# Notebook: a nanobody against a Leptospira WD40 repeat protein

## The starting pose

The target was a WD40 repeat domain-containing protein from Leptospira, possibly one domain of a longer chain. The binder was a nanobody. Residues of both are numbered sequentially along the chains shown here.

Target: MISSVEIINRPQSGEYKERIYDNDSAWKSADWSWVKFTNDNYDEWCGHFRGASYGAAISTSRNEILVLTSDCLYLLDTNVGNIIEIMESPQFKSITVSPQGDFILADSYHIQRLGKKLATMESINSPVEMDSIVFKEWVNDNLLIYCEEFTNWTRKLELQLNSKTWEIKILKSV

Starting binder: QVQLVESGGGLVQVGGSLRLSCVVSGSIFSLYSVGWYRQAPGKRREMVADIYSNGGTFYAGSVKGRFTISRDNAKKTSYLQMNNVKPEDTGVYYCRLREKGPYWGQGTQVTVSS

Predicted structure:
């Protein structure tokens, strides 16, 4: 079982056993991403993913891994890291995982949570129209989010997303 | 100067379907995301759906599964297919380019009747 994932810089030759996740998609950047996988027995190995790295996250409750690059969003199993599903040319720029194991994804304007499949994203309502969304840290069940207000970009906002109620609230504006 | 013209609104029965169009001029349409918004009387304008330049989409929770956004870059047009409409879908529908200026069209009225 895979127990952790970490985006890393390109490893030295032979540093890890490597696996290539080169999806033959219409969008083929020259960039590559490396994700270190650590198994329950502490064995480490590296995944090669086409595209610049945007994020990687593991959910023990779903037994799934997401890897987000500029080219694709990969859904992998935690058993051995086999591909369950791929979304080509995703609009997302970042991912995180809640303490309950729900995957949360953002683009510039919207936050969504992953349903059962990559095609079944669930919208998360916001009290403001967002731009330039940045996920920060989790504190208990609350995700700190920074953004600007769309059309009013001088208004910088700190938002909080609760992973049990799925409500976003404004903490403060600066 | 960018201009946006919404059309295709009208009267539609609950559970019915309607297709809205947004024709954009004065810009390189293919570079920009298109957002659809709606405004009911006495309410704030709300986002309905976005389509990104790469074809990715987002839907507000209230319309997901019922509305479909699309684009035709050759015609510089975005479409909003409204299926299984509800009374709360009544309002003036607007489109805009997300990344380009604060341009709004005149909107197109959609009225859902029982």
């Amino acid at each position: 079982m895979i127990s952790s994932v970490e985006i890393i810089n390109r490893p030295q030759s032979g540093e890890y056993k490597e696996r290539i996740y080169d999806n033959d998609s219409a969008w083929k950047s020259a960039d590559w991403s490396w994700v270190k996988f650590t198994n329950d027995n502490y064995d480490e190995w590296c995944g090669h993913f086409r595209g610049a790295s945007y994020g990687a996250a593991i959910s023990t409750s779903r037994n799934e891994i997401l890897v987000l690059t500029s080219d694709c969003l990969y859904l992998l199993d935690t058993n051995v890291g086999n591909i369950i599903e791929i979304m080509e040319s995703p609009q997302f720029k970042s991912i995180t995982v809640s303490p309950q194991g729900d995957f949360i994804l953002a683009d510039s304007y919207h936050i969504q949570r992953l349903g059962k499949k990559l095609a079944t994203m669930e919208s998360i309502n916001s009290p403001v129209e967002m731009d330039s969304i940045v996920f920060k840290e989790w504190v208990n069940d609350n995700l700190l989010i920074y953004c600007e207000e769309f059309t009013n970009w001088t208004r910088k906002l700190e938002l909080q997303l609760n992973s049990k109620t799925w409500e976003i609230k404004i903490l403060k504006s600066v | 100067q960018v201009q946006l013209v919404e059309s295709g609104g009208g009267l539609v029965q609950v559970g019915g379907s309607l297709r809205l169009s947004c024709v954009v001029s004065g810009s390189i349409f293919s570079l920009y995301s298109v957002g659809w918004y709606r405004q009911a009387p006495g309410k704030r304008r709300e986002m309905v759906a976005d389509i990104y330049s790469n074809g990715g989409t987002f839907y507000a929770g209230s319309v997901k599964g019922r509305f479909t956004i699309s684009r035709d870059n050759a015609k510089k047009t975005s479409y909003l297919q409204m299926n299984n409409v509800k009374p709360e879908d009544t309002g003036v529908y607007y489109c805009r380019l997300r990344e380009k200026g604060p341009y709004w069209g005149q909107g197109t009225q959609v009225t859902v009747s029982s």

Every structure and every binding outcome in these notes came from computation; nothing was measured at the bench.

In the starting pose, CDR2 lay across the target's Q91, D107, Y109, H110, Q112 and S123. Binder Y52 packed on Q91, D107 and Y109 and hydrogen-bonded to D107, while F58 packed on H110, Q112 and S123. D50 hydrogen-bonded to H110, and the N54 side chain to the backbone of S89. In CDR3, R98 packed on Y109 and F150, hydrogen-bonded to H110 and formed a salt bridge with E129. Its neighbor E99 hydrogen-bonded to Y109, and R96 packed on F150. Each round changed the parent sequence, meaning the best design so far, and a change was kept only if predicted binding improved.

## CDR2 and the arginine of CDR3

Round 1 paired G56N in CDR2 with R98Y in CDR3. Predicted binding after G56N and R98Y was far worse than that of the parent sequence, which stayed in place. G56 had only grazed the target's Q91, whereas R98 held Y109, F150, H110 and E129. No trustworthy pose emerged for the variant, so its contacts are unknown. Tyrosine carries no positive charge to pair with E129, a plausible reason for the loss, though the round did not separate the two substitutions.

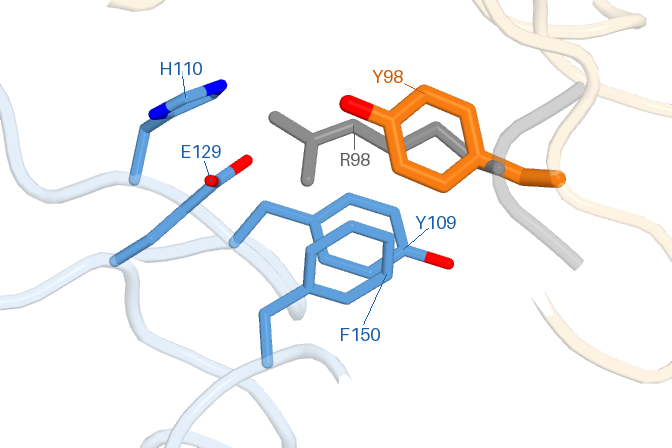
Close-up of R98Y laid onto the earlier design's pose, with the old side chain in gray, the new one in orange and the target's Y109, H110, E129 and F150 in blue. Each close-up shows one of several predicted models, with close polar atoms joined by dashes; some don't hold up in repeat predictions, and the text doesn't count them.

Round 2 tested G56P alone. In the G56P variant, recognition of the target was predicted to be much poorer, and the parent sequence was retained. The glycine made little contact of its own, just a light touch on Q91, yet the model could not place the proline variant reliably. Proline is bulkier and more rigid than glycine, which probably suits this spot badly.

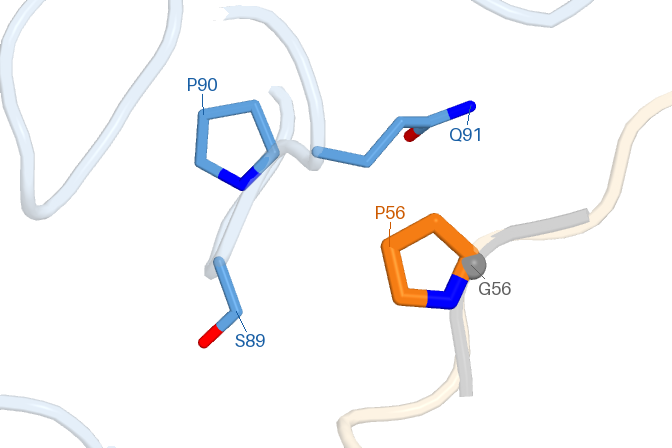
Close-up of G56P laid onto the earlier design's pose, with the target's S89, P90 and Q91.

Round 3 combined Y52F and F58L in CDR2 with R98I in CDR3. For the binder in complex with the target, this set was predicted to be a strongly affinity-reducing change, and it was dropped. The old side chains had covered Q91, D107, Y109, H110, Q112, S123, E129 and F150 between them; the new ones gave no dependable pose. The set removed a hydroxyl at 52, a ring at 58 and a charge at 98, and any of these losses could have contributed.

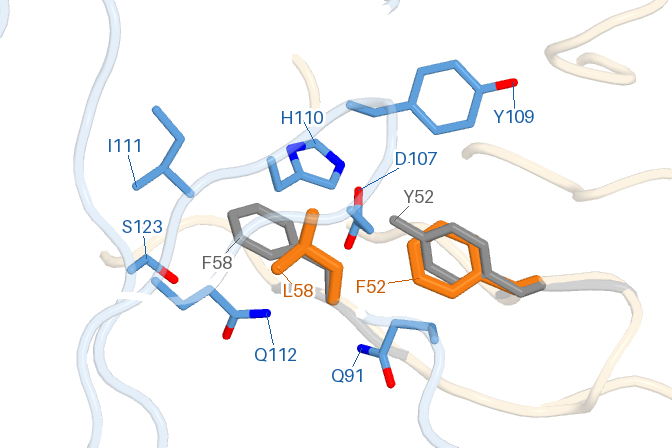
Close-up of Y52F and F58L laid onto the earlier design's pose, with the target's Q91, D107, Y109, H110, I111, Q112 and S123.

Round 4 stayed within CDR2 with D50T, Y52H and F58S. With these three introduced, the complex was predicted to be far weaker, so the parent sequence was unchanged. D50 had bonded to H110, Y52 had packed around D107, and F58 had covered H110, Q112 and S123. The variant's own contacts could not be resolved. Serine is small and has no ring, so it likely could not replace F58's packing, but the shares of the three remain unknown.

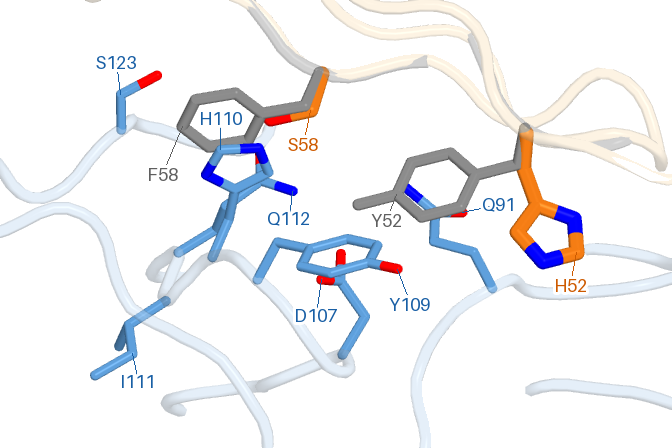
Close-up of Y52H and F58S laid onto the earlier design's pose, with the target's Q91, D107, Y109, H110, I111, Q112 and S123.

Round 5 brought together Y52H, R98L and E99Q. With them, the binder was predicted to hold the target far less firmly, and the set was not carried forward. Lost from view were Y52's contacts with Q91, D107 and Y109, R98's with E129 and its neighbors, and E99's hydrogen bond to Y109. Leucine is uncharged and cannot pair with E129, which may explain part of the drop.

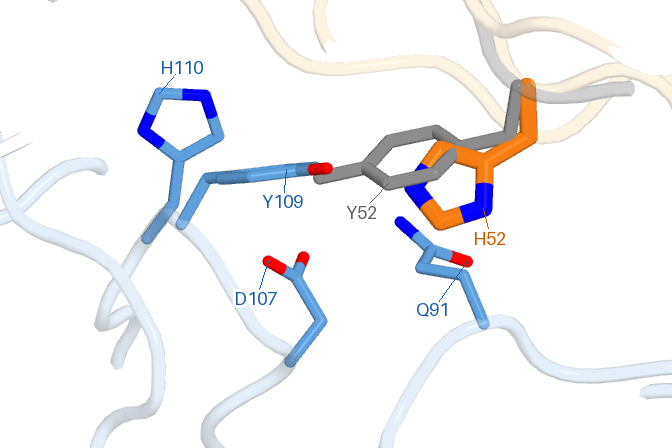
Close-up of Y52H laid onto the earlier design's pose, with the target's Q91, D107, Y109 and H110.

## Position 58 and the tip of CDR3

Round 6 joined F58Y in CDR2 to E99I and K100R in CDR3. Our model estimated that this set boosted binding, and it became the new parent sequence. Y58 kept the packing of F58 on H110, Q112 and S123. I99 gave up the hydrogen bond to Y109 and merely brushed W153, and the T57 backbone lost its hydrogen bond to Q91. K100 had made no lasting contact, but R100 formed a salt bridge with E148 and packed on W153. That pairing of opposite charges is the likeliest source of the gain, though no variant isolated it.

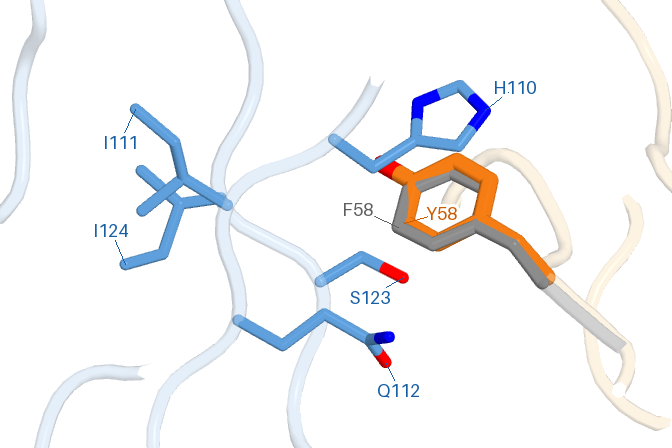
Close-up of F58Y, with the target's H110, I111, Q112, S123 and I124.

Round 7 made L31I in CDR1 with G56R and T57E in CDR2. Predicted binding was worse than that of the parent sequence, which was kept. Position 31 touched nothing before or after. R56 gained packing on F92, E57 lost T57's slight contact with Q91, and framework residue Y37 no longer packed on E129. Arginine's bulk at 56 may have cost more than its new contact returned.

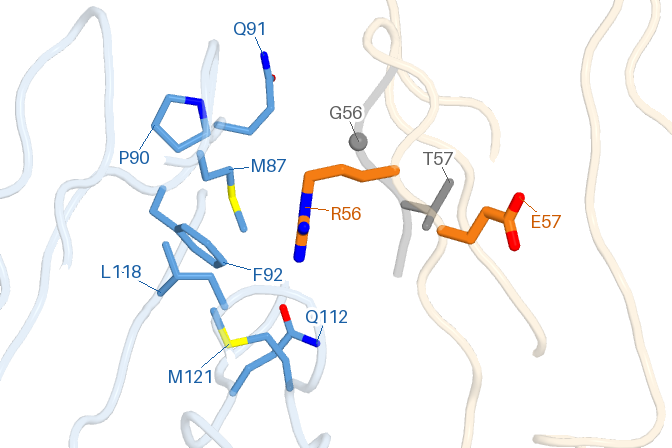
Close-up of G56R and T57E, with the target's M87, P90, Q91, F92, Q112, L118 and M121.

Round 8 tried T57L with Y58H. In this variant, recognition of the target was predicted to be poorer, and the parent sequence stood. H58 still packed on H110 and S123 and gained a hydrogen bond to S123, but it lost Q112. L57 dropped the faint touch on Q91, and Y37 again lost E129. Histidine's smaller ring probably covers less of this surface than tyrosine's.

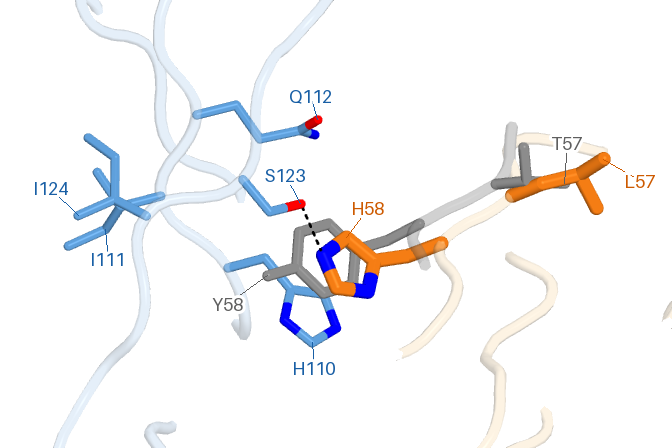
Close-up of Y58H and T57L, with the target's H110, I111, Q112, S123 and I124.

Round 9 combined Y52L with R100N. For the complex, this pair was predicted to be a severely affinity-reducing change, and it was set aside. Y52 had packed on Q91 and D107 with a hydrogen bond to D107, and R100 had bridged to E148 and packed on W153. The replacements yielded no pose worth reading. Leucine cannot hydrogen-bond to D107 and asparagine has no charge for E148, so both losses are credible causes.

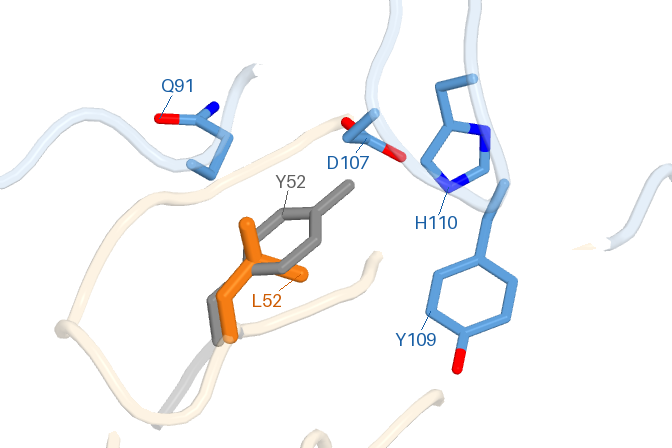
Close-up of Y52L laid onto the earlier design's pose, with the target's Q91, D107, Y109 and H110.

Round 10 placed G55D, G56R and Y58F together in CDR2. With all three, the complex was predicted to be weaker, and the parent sequence remained. D55 met nothing. R56 packed on F92, formed a salt bridge with D107 and hydrogen-bonded to Q112, while F58 kept Y58's packing. Y37 lost its packing on E129. These contacts do not explain the result, since more was visibly gained than lost.

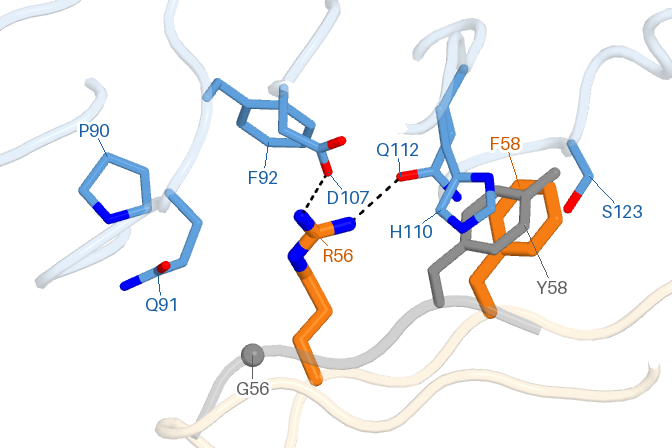
Close-up of Y58F and G56R, with the target's P90, Q91, F92, D107, H110, Q112 and S123.

## CDR3 beside F150, CDR2 beside S89 and D107

Round 11 replaced both CDR3 arginines, with R98F and R100F. With this pair, the binder was predicted to hold the target much less firmly, and neither substitution was kept. In the parent, R98 packed on Y109 and F150, and R100 engaged E148 and W153. The altered loop could not be placed with confidence. Phenylalanine has no charge to offer E148, one possible reason.

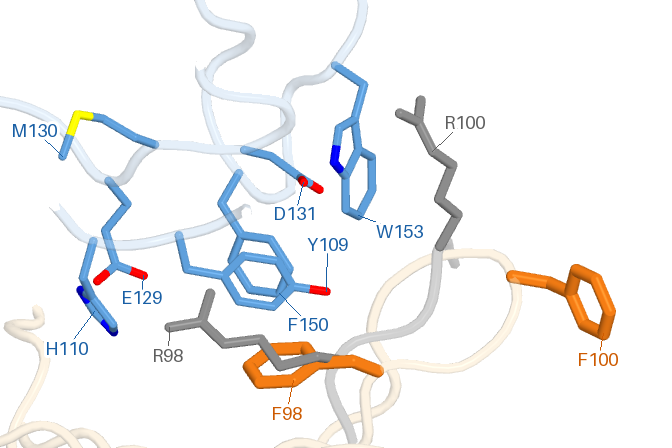
Close-up of R98F and R100F laid onto the earlier design's pose, with the target's Y109, H110, E129, M130, D131, F150 and W153.

Round 12 tested R98F by itself. Our model estimated that it greatly diminished binding, so R98 stayed. The lone substitution was enough to leave the pose unresolved, which means round 11 says little about R100F. Phenylalanine could in principle stack against Y109 and F150, so arginine's charge or length seems to matter here beyond simple packing.

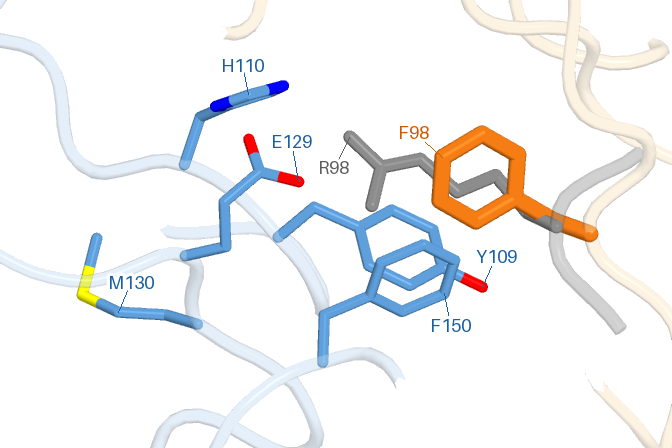
Close-up of R98F laid onto the earlier design's pose, with the target's Y109, H110, E129, M130 and F150.

Round 13 paired N54Q with Y58K in CDR2. Predicted binding was far worse than that of the parent sequence, which was retained. The N54 side chain had hydrogen-bonded to the backbone of S89 and packed on that residue, and Y58 had covered H110, Q112 and S123. No usable pose showed what replaced them. Lysine has no aromatic ring, a likely handicap at 58, but N54Q may share the blame.

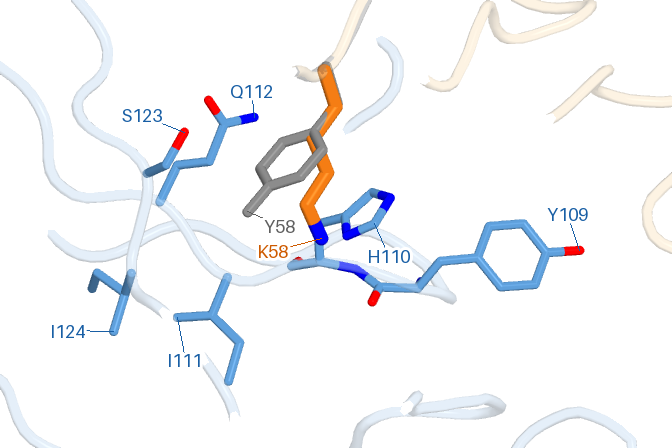
Close-up of Y58K laid onto the earlier design's pose, with the target's Y109, H110, I111, Q112, S123 and I124.

Round 14 set Y52F beside R100I. In this variant, recognition of the target was predicted to be much poorer, and the pair was discarded. F52 retains the ring but lacks the hydroxyl, so it cannot keep the side-chain hydrogen bond to D107; I100 cannot form a salt bridge with E148. Either loss could plausibly matter, and the unsettled pose does not say which did.

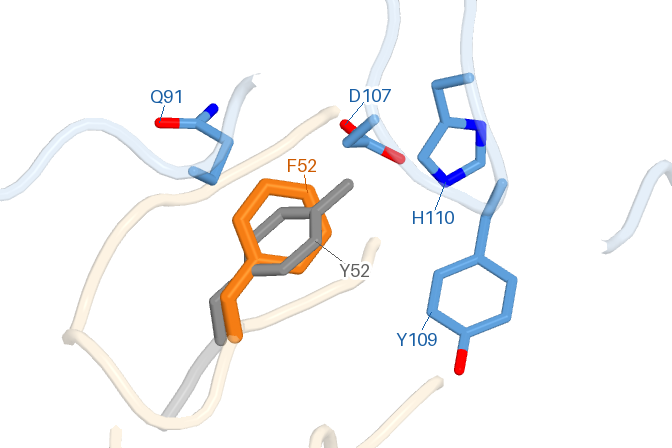
Close-up of Y52F laid onto the earlier design's pose, with the target's Q91, D107, Y109 and H110.

Round 15 combined Y58H with R96S and I99V in CDR3. For the complex, the set was predicted to be a strongly affinity-reducing change, and the parent sequence held. Y58 had packed on H110, Q112 and S123, R96 on F150, and I99 had only skimmed W153. The variant's contacts were not resolved. Serine is much smaller than arginine and probably could not cover F150, though three substitutions are tangled here.

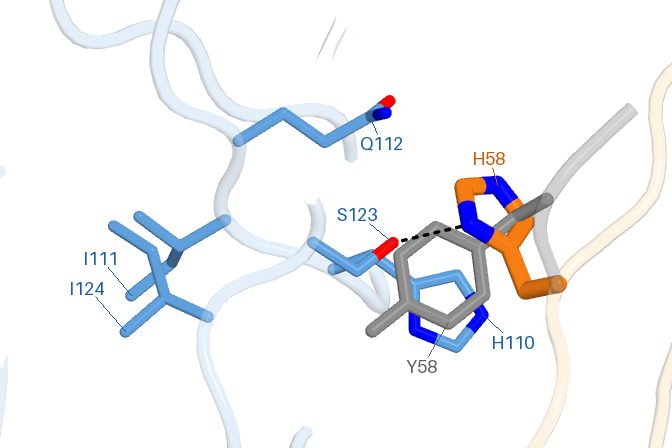
Close-up of Y58H, with the target's H110, I111, Q112, S123 and I124.

## G101 and the Q91 edge

Round 16 changed G101Y near the end of CDR3. With it introduced, the complex was predicted to be tighter, and G101Y entered the parent sequence. Y101 itself only skimmed W153, just as the glycine had. Elsewhere, the backbone of M47 gained a hydrogen bond to E129, and W104 came to pack on T151. The benefit therefore looks indirect, and the contacts do not show how tyrosine produced it.

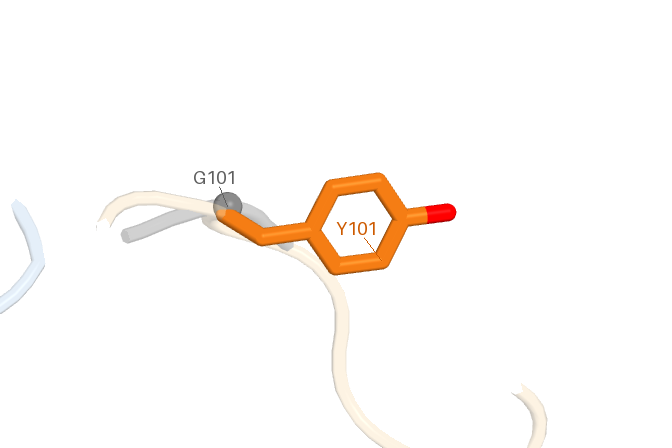
Close-up of G101Y, with no target residue close enough to be drawn.

Round 17 made G56A and Y59T in CDR2. With them, the binder was predicted to hold the target more firmly, and both were carried forward. A56 now packed on Q91, where G56 had made no lasting contact. T59 grazed S123 much as Y59 had. Alanine's small side chain may add contact without crowding, but the two substitutions were never separated.

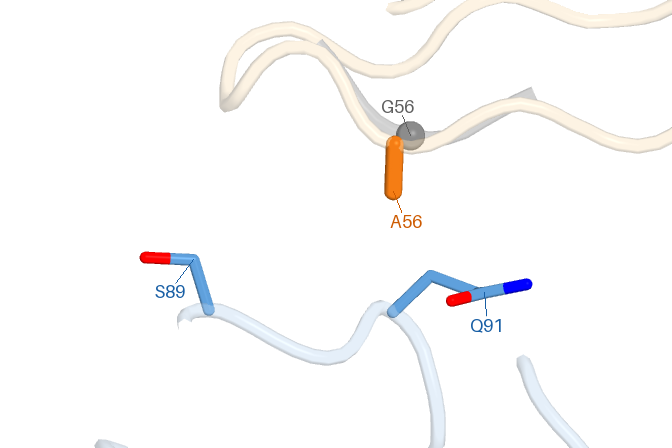
Close-up of G56A, with the target's S89 and Q91.

## The finished interface

The design from round 17 was the best overall, predicted to bind far better than the starting one. Its modelled interface is only moderately confident.

Final binder: QVQLVESGGGLVQVGGSLRLSCVVSGSIFSLYSVGWYRQAPGKRREMVADIYSNGATYTAGSVKGRFTISRDNAKKTSYLQMNNVKPEDTGVYYCRLRIRYPYWGQGTQVTVSS

Y52 and R98 kept their packing, Y58 now also hydrogen-bonded to S123, and R100 held E148 and W153, though it sat near the like-charged K156.

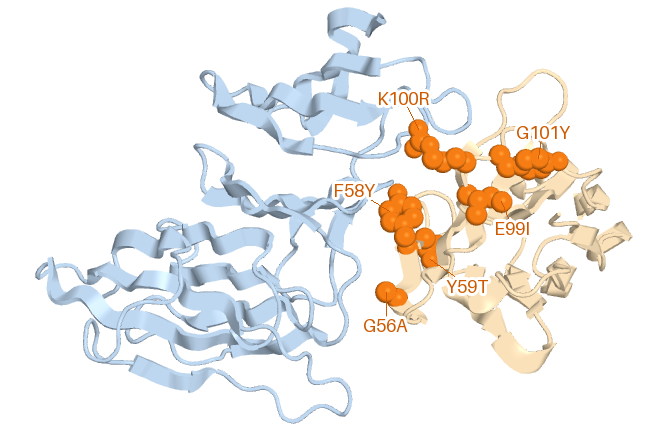
The whole final complex, target in pale blue and binder in pale orange, with side chains that differ from the start shown as orange spheres.

## What this target wants from a binder

The predictions favor arginine at 98, beside Y109 and F150: phenylalanine failed there on its own, and tyrosine, isoleucine and leucine failed in combinations. Tyrosine is favored at 52, where it packs and reaches D107; phenylalanine, histidine and leucine all appeared in losing sets, but never alone. Position 58 seems to need a large aromatic side chain over H110, Q112 and S123. Tyrosine served best, although its edge over phenylalanine was not isolated.

At 100, arginine suits the acidic E148 and nearby W153, with the same caution about combined changes. Position 56 favors something small: alanine sat in a winning pair, proline failed alone, and asparagine and arginine came with losses. D50, N54 and R96 are best left alone, since each was changed only within a losing set. The main things to avoid are stripping charge from 98, losing the ring at 58, and putting bulk at 56, even when a bulky side chain appears to gain contacts.